Client: The target is a bAvd-like domain-containing protein from the Parcubacteria group, and its site lies along helices. The binder is a nanobody.

Target sequence: MWHGYRNDFPKSSRYTLGDKIDSTFIHILECLFIASYQSKTEKLPMIRVAVRKTDVLKFFLRVAWELRALDNRKYALLSEKTDELGRMIGGWKKGLESKTPAR

Starting binder: QVQLVESGGGLVQPGGSLRLSCAASGFTFRRRIMSWVRQAPGEGFEWVSSILQDGITFDGDSAKGRFTTSRDDAKNTLYLQMSNLQPEDTGVYYCATLNFTRMFSPRVSWGQGTQVTVSS

Structure prediction before any mutation:
């Protein structure tokens, strides 16, 4: 599905923006995988990275929509999936923060 | 319990093709993000691709232009169609999924993997 959406990109944005979207999504998953095996104190920095990358992904999707590389339906669909991922990551972050002593 | 069983690996010559399958059970497959991950001998894990519940895929650099990820929700099966295989694609291929528990901690589930060997 995303590859079909990627083929709709204008040629110049297809090779750069599409690559950024792919790599950002994959990096979020890598961060979550690594964090699942780290100690409690080391999970939070990785989760914060994942939160930041999710926001970056939302930005790239918005830019793709404004450049007409994504139509309204495709943008809405990808945005909803990205928001769902962000809510899951945010829940984990909040749980870790409530258990981490403040200084 | 979550079970993921990879199959379809084997020995193939450079330039060849393989189709990997991952049979899934013990969870609601159609609602999960599924991924292919590989490990070359002596190397760390490399994320190959991911596919969302609507069939949207995201590919790592190694997969672009050569590998196609798909899913069949009726059969609870994840697929990886690999083409133009090269020796650097040699490794064990795993399917994986993240499960967010009630305790706000993801668990990664994955299978035992299937060996892909590309050599002349």
């Amino acid at each position: 599905m995303w590859h079909g959406y990627r083929n709709d990109f204008p040629k110049s944005s297809r090779y750069t923006l599409g690559d950024k979207i792919d790599s950002t999504f994959i990096h979020i998953l890598e961060c979550l995988f690594i964090a699942s095996y780290q100690s409690k104190t080391e999970k939070l920095p990785m989760i914060r990275v994942a939160v930041r990358k999710t926001d970056v992904l939302k930005f790239f999707l918005r830019v793709a929509w404004e450049l007409r590389a994504l139509d309204n339906r495709k943008y809405a669909l990808l945005s909803e999936k990205t928001d769902e991922l962000g809510r899951m990551i945010g829940g984990w972050k909040k749980g870790l923060e409530s258990k981490t002593p403040a200084r | 319990q979550v079970q993921l069983v990879e199959s379809g690996g084997g020995l193939v010559q450079p330039g060849g093709s393989l189709r990997l399958s991952c049979a899934a059970s013990g969870f609601t497959f159609r609602r999960r993000i599924m991924s292919w991950v590989r490990q070359a001998p002596g190397e760390g894990f490399e994320w190959v691709s991911s596919i969302l519940q609507d069939g949207i895929t995201f590919d790592g650099d190694s997969a672009k232009g050569r590998f196609t990820t798909s899913r069949d929700d009726a059969k609870n099966t994840l697929y990886l169609q690999m083409s133009n295989l090269q020796p650097e694609d040699t490794g064990v291929y795993y399917c994986a999924t993240l499960n967010f528990t009630r305790m706000f901690s993801p668990r990664v589930s994955w299978g035992q993997g299937t060996q892909v060997t590309v050599s002349s």

How do they meet?

Consultant: The structures and binding effects are all computed, not measured, and may be mistaken. Numbering runs sequentially along each chain, and swaps are always in the binder.

Framework W47 rests against target I26, L29, E30 and F33, while framework K64 forms salt bridges with target D19 and D22. CDR2 covers the area around target F25, and CDR3 reaches target L32, F33, M88 and W92. This design is our baseline until a mutant improves on it.

Client: Does L52Y with F58L reduce affinity for the target?

Consultant: Yes, predicted affinity drops. In the baseline's CDR2, L52 touches target F25 and K81, and F58 touches target W2, I21 and F25. The mutant has no reliable placement. Enlarging one side chain while shrinking the other may spoil the fit around target F25.

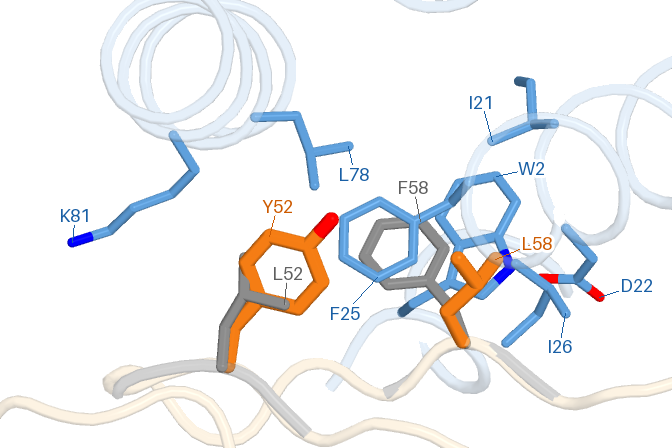
F58L and L52Y overlaid on the baseline pose near target W2, F25 and K81, with old side chains gray, new ones orange and target residues blue. In every panel, a dashed line is a polar contact in that particular model; the description keeps to bonds found in a majority of the models.

Client: Would you expect F58P, D59N and L98F to destabilise the complex?

Consultant: Yes, it is likely destabilised. The swaps alter the ring beside target F25, a hydrogen-bond partner of target H3 and the leucine against target L32. The new contacts are uncertain. Proline could distort the CDR2 backbone, but its effect can't be separated from the others.

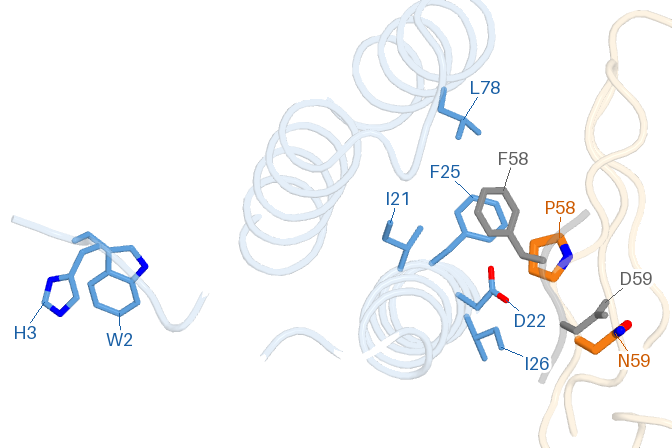
F58P and D59N near target W2, H3, I21 and F25.

Client: If S50R were the only difference from the baseline, would binding remain the same?

Consultant: No, it is predicted to decrease. The small S50 in CDR2 just grazes target F25, I26 and L29. A long, charged arginine probably fits poorly against that hydrophobic patch, though there is no dependable pose to show it.

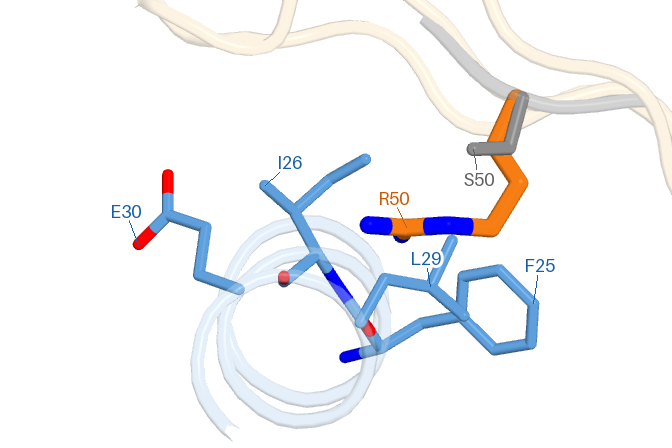
S50R overlaid on the baseline pose near target F25, I26 and L29.

Client: Do S35D, D59G and V108N lower affinity?

Consultant: Yes, computed affinity falls, and the binding geometry is unclear. In the baseline, S35 brushes target L29, D59 hydrogen-bonds to target H3, and V108 lies against target F33. Glycine removes a side chain, while aspartate and asparagine bring charge or polarity to greasy surfaces. Any of these could contribute.

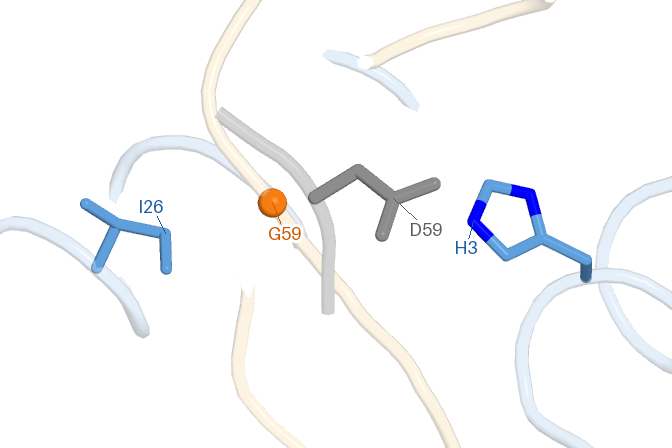
D59G overlaid on the baseline pose near target H3 and I26.

Client: Would F104Y make the complex less stable?

Consultant: No, stability likely stays about the same, so the baseline stands. In CDR3, F104 skims target W92, whereas the tyrosine settles against target G95. Binder L52 also loses its contact with target K81. The added hydroxyl seems tolerated, with no clear benefit.

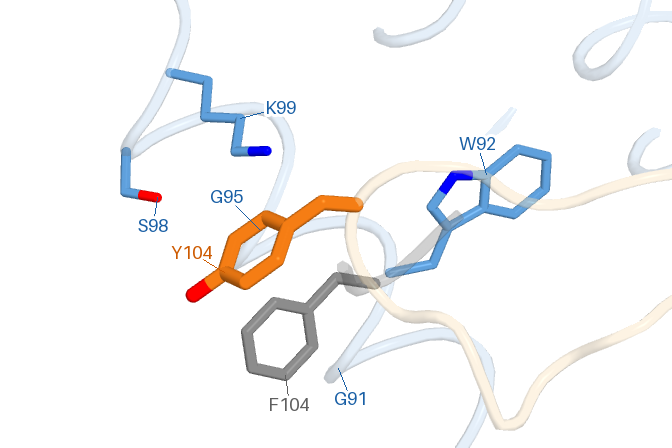
F104Y near target G91, W92 and G95.

Client: With D59A, S105T and V108E, would binding stay the same?

Consultant: No, it is expected to weaken, and no trustworthy pose emerges. Alanine can't keep the aspartate's hydrogen bonding at target H3, and glutamate puts a charge where valine met target F33. S105T, at the fringe of target W92, looks milder but isn't tested alone.

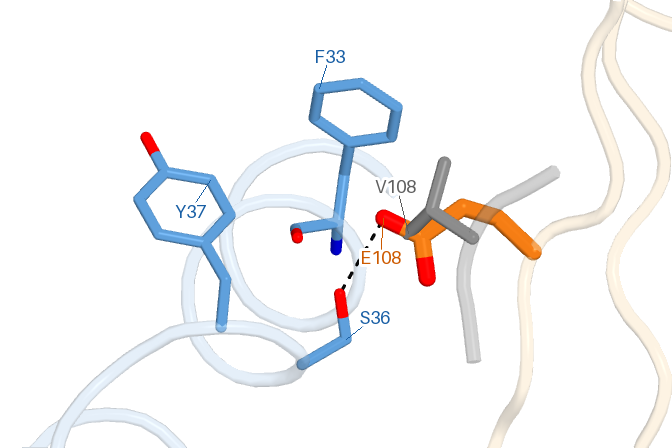
V108E near target F33, S36 and Y37.

Client: Do F104Y, S105E and P106F reduce affinity?

Consultant: No, predicted affinity increases, and this mutant becomes the baseline. Binder P106 touched target W92, while F106 spans both W92 and L32. Binder positions 104 and 105 still only graze that tryptophan. Elsewhere, binder F45 gains target F33, binder L98 shifts from target L32 to L29, and binder L52 eases off target F25. A ring bridging two hydrophobic residues plausibly helps, although the gain belongs to the three swaps together.

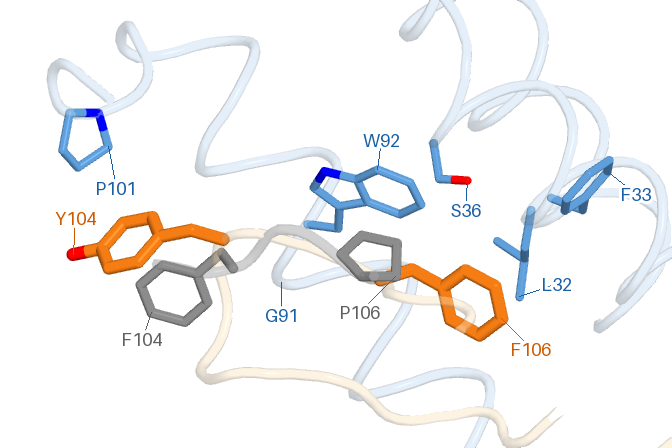
P106F and F104Y near target L32, F33 and W92.

Client: Would you expect L98F with Y104R to destabilise the complex?

Consultant: No, it is likely stabilised, and both swaps carry forward. Binder L98 touched target L29, and the larger F98 adds target F33 and L85. Binder R104 lies against target G91, where the tyrosine had only skimmed W92. Binder F100 gains target W92 and binder F106 gains target S36, though binder F45 leaves target F33. CDR3 seems to fill the hydrophobic surface more fully.

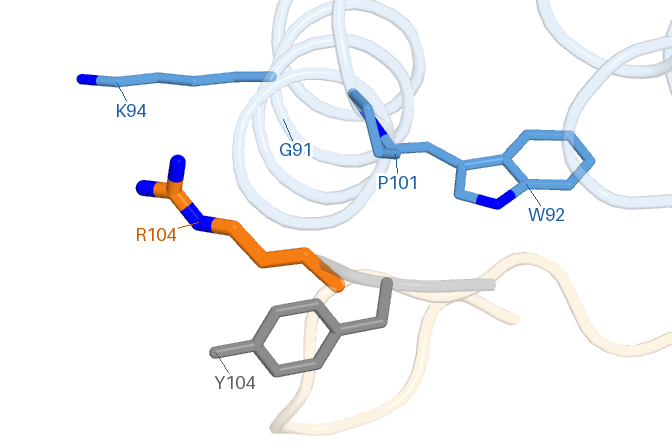
Y104R near target G91, W92 and K94.

Client: If L52R and F100L were the only differences, would binding be unchanged?

Consultant: No, modelled binding falls sharply. Binder F100 covers target M88, I89 and W92, while binder L52 lightly touches target F25, L78 and K81. The mutant can't be placed with confidence. Leucine may cover less than the ring did, and arginine may be unwelcome near the target's lysine.

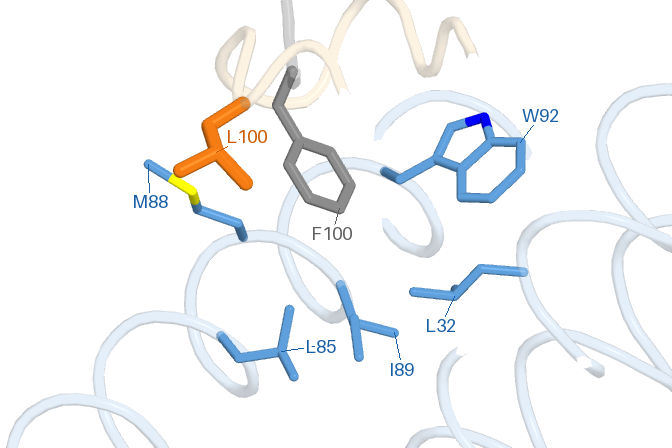
F100L overlaid on the baseline pose near target M88, I89 and W92.

Client: Does D54N cost any affinity?

Consultant: No, predicted affinity rises, and N54 joins the baseline. Both versions of this CDR2 residue hardly reach target L77. Binder F58 gains target D22, and binder W110 loses packing against target Y37. Removing a charge beside a leucine may help, but the contacts don't clearly explain the gain.

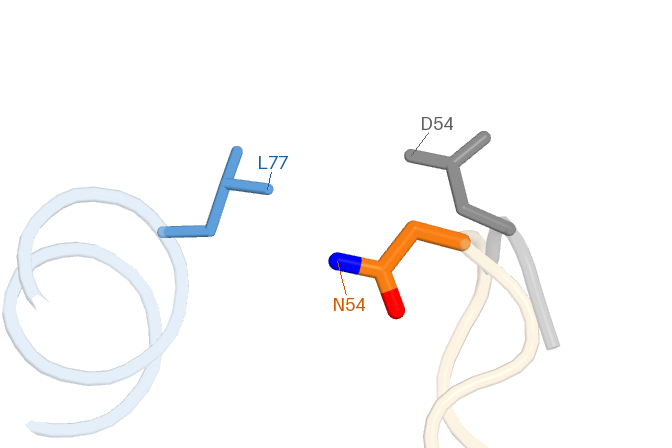
D54N near target L77.

Client: Would R30K with R104Y destabilise the complex?

Consultant: Yes, it is likely less stable. Binder position 30 has no lasting contact either way. At binder position 104, tyrosine keeps target G91 and adds M88 and W92. However, binder S50 loses target F25, binder F58 loses target I21 and D22, and binder K64 approaches the like-charged target R6. Those costs may outweigh the added packing.

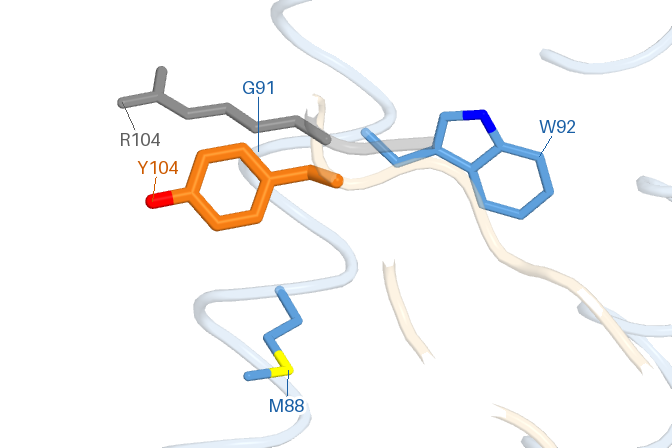
R104Y near target M88, G91 and W92.

Client: Would binding hold steady with I56T, F98W and F106L?

Consultant: No, a large decrease is predicted, with no convincing pose. In the baseline, I56 meets target L78, F98 meets target L29 and F33, and F106 meets target L32, F33, S36 and W92. Making these side chains more polar, bulkier and smaller, respectively, may disturb the packing in several places.

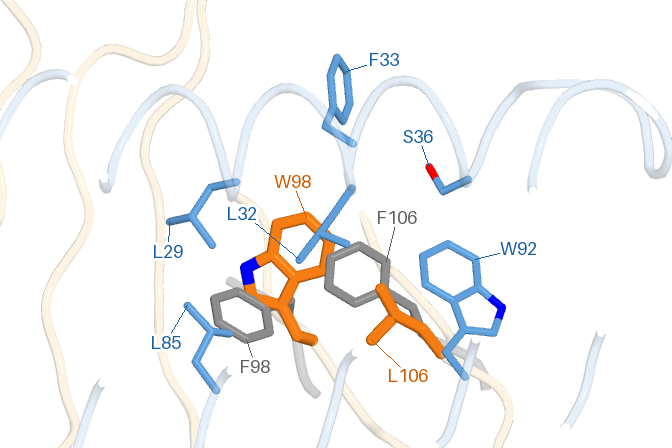
F106L and F98W near target L29, L32, F33 and W92.

Client: Do T57K and F58A reduce affinity?

Consultant: Yes, computed affinity drops steeply. Binder F58 lies against target I21, D22 and F25, and alanine trades I21 for I26. Binder position 57 only brushes target D22, with no salt bridge from the lysine. A methyl group buries much less surface than a ring, which may explain the loss despite a new contact between binder Q53 and target K81.

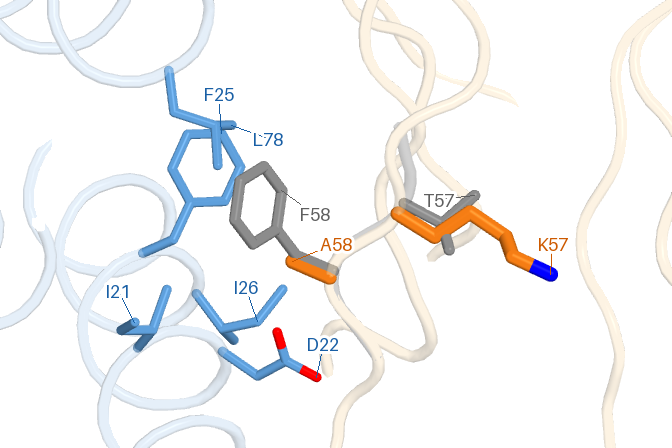
F58A and T57K near target I21, D22, F25 and I26.

Client: If F106Y were the only difference, would binding remain the same?

Consultant: No, it is predicted to decrease greatly. Binder F106 sits among target L32, F33, S36 and W92, and the mutant has no reliable pose. Tyrosine adds just a hydroxyl, so I infer that this pocket lacks either room for it or a well-placed hydrogen-bond partner.

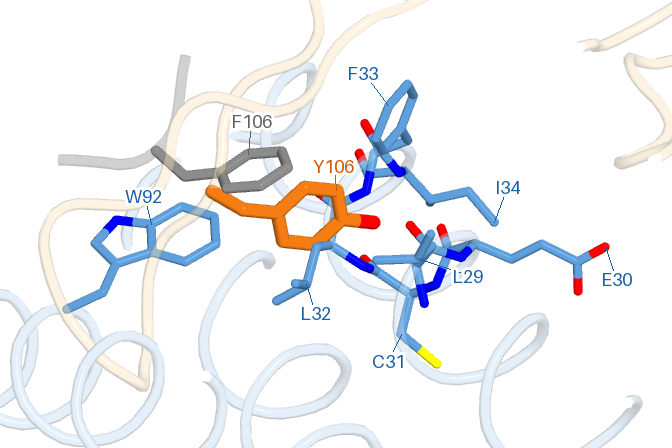
F106Y overlaid on the baseline pose near target L29, L32, F33 and W92.

Client: Would you expect R104Y alone to destabilise the complex?

Consultant: Yes, it is likely destabilised. Tyrosine again extends from target G91 to M88 and W92, and binder I56 and F58 gain target Y5. But binder S50, F58 and A96 lose target F25, D22 and F33, respectively. Arginine may let the rest of the interface sit better, so extra local contact needn't mean improvement.

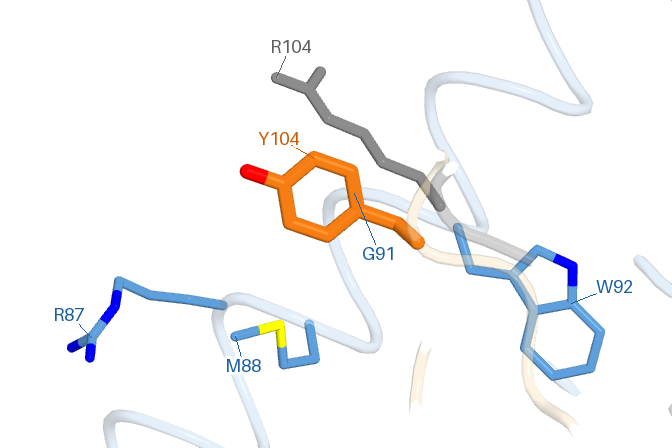
R104Y near target R87, M88, G91 and W92.

Client: Does S35I with E105V lower affinity?

Consultant: Yes, predicted affinity is far lower. Binder S35 only skims target L29, and binder E105 only skims target W92 and K99. Isoleucine might crowd the interface, or valine might forfeit an attraction to that lysine. With such light contacts and no clear mutant pose, the cause stays open.

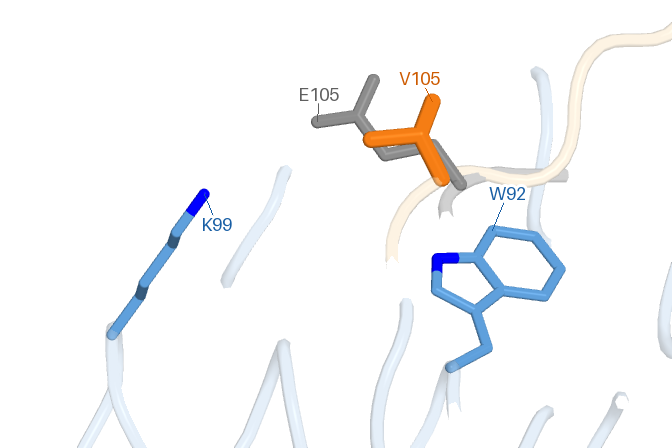
E105V near target W92 and K99.

Client: Would R30K alone make the complex less stable?

Consultant: No, stability likely stays about the same, and the baseline keeps R30. Neither side chain at this CDR1 position contacts the target consistently, and the charge is preserved. That points to R104Y as the costly swap in their earlier pairing.

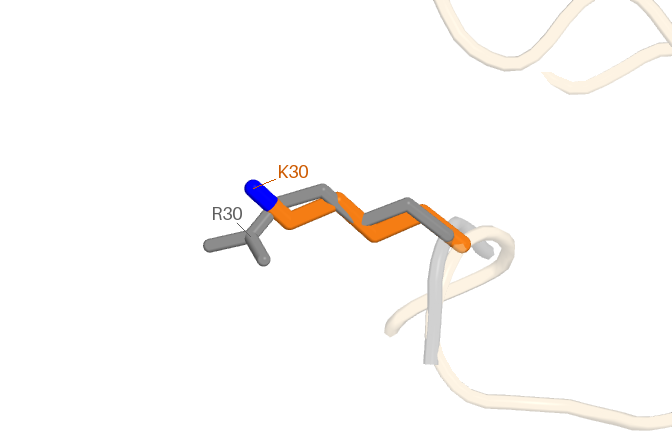
R30K, with no target residue close enough to be drawn.

Client: Which design is best overall?

Consultant: The one carrying D54N, L98F, F104R, S105E and P106F, which is predicted to bind far better than the start.

Final binder: QVQLVESGGGLVQPGGSLRLSCAASGFTFRRRIMSWVRQAPGEGFEWVSSILQNGITFDGDSAKGRFTTSRDDAKNTLYLQMSNLQPEDTGVYYCATFNFTRMREFRVSWGQGTQVTVSS

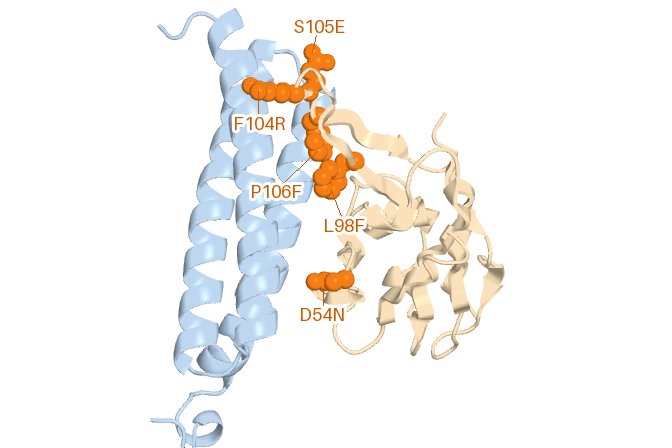
The whole final complex, with the target pale blue, the binder pale orange and side chains that differ from the start as orange spheres.

Client: So what does this target want from a binder?

Consultant: The predictions favor closely fitting aromatic rings across its hydrophobic helices. In CDR3, F98 covers target L29 and F33, F100 covers target M88, I89 and W92, and F106 bridges target L32 and W92. In CDR2, F58 covers target I21 and F25. Binder W47, V108 and W110 surround target F33, and binder K64 pairs with target D19 and D22, though those tryptophans and that lysine are never varied.

At the binder's edges, the predictions prefer asparagine to aspartate at 54 and arginine to tyrosine at 104. They argue directly against arginine at 50 and, strongly, tyrosine at 106. Combined swaps suggest, less firmly, keeping S35 small and V108 nonpolar, retaining E105, and avoiding smaller replacements for the rings at 58 and 100.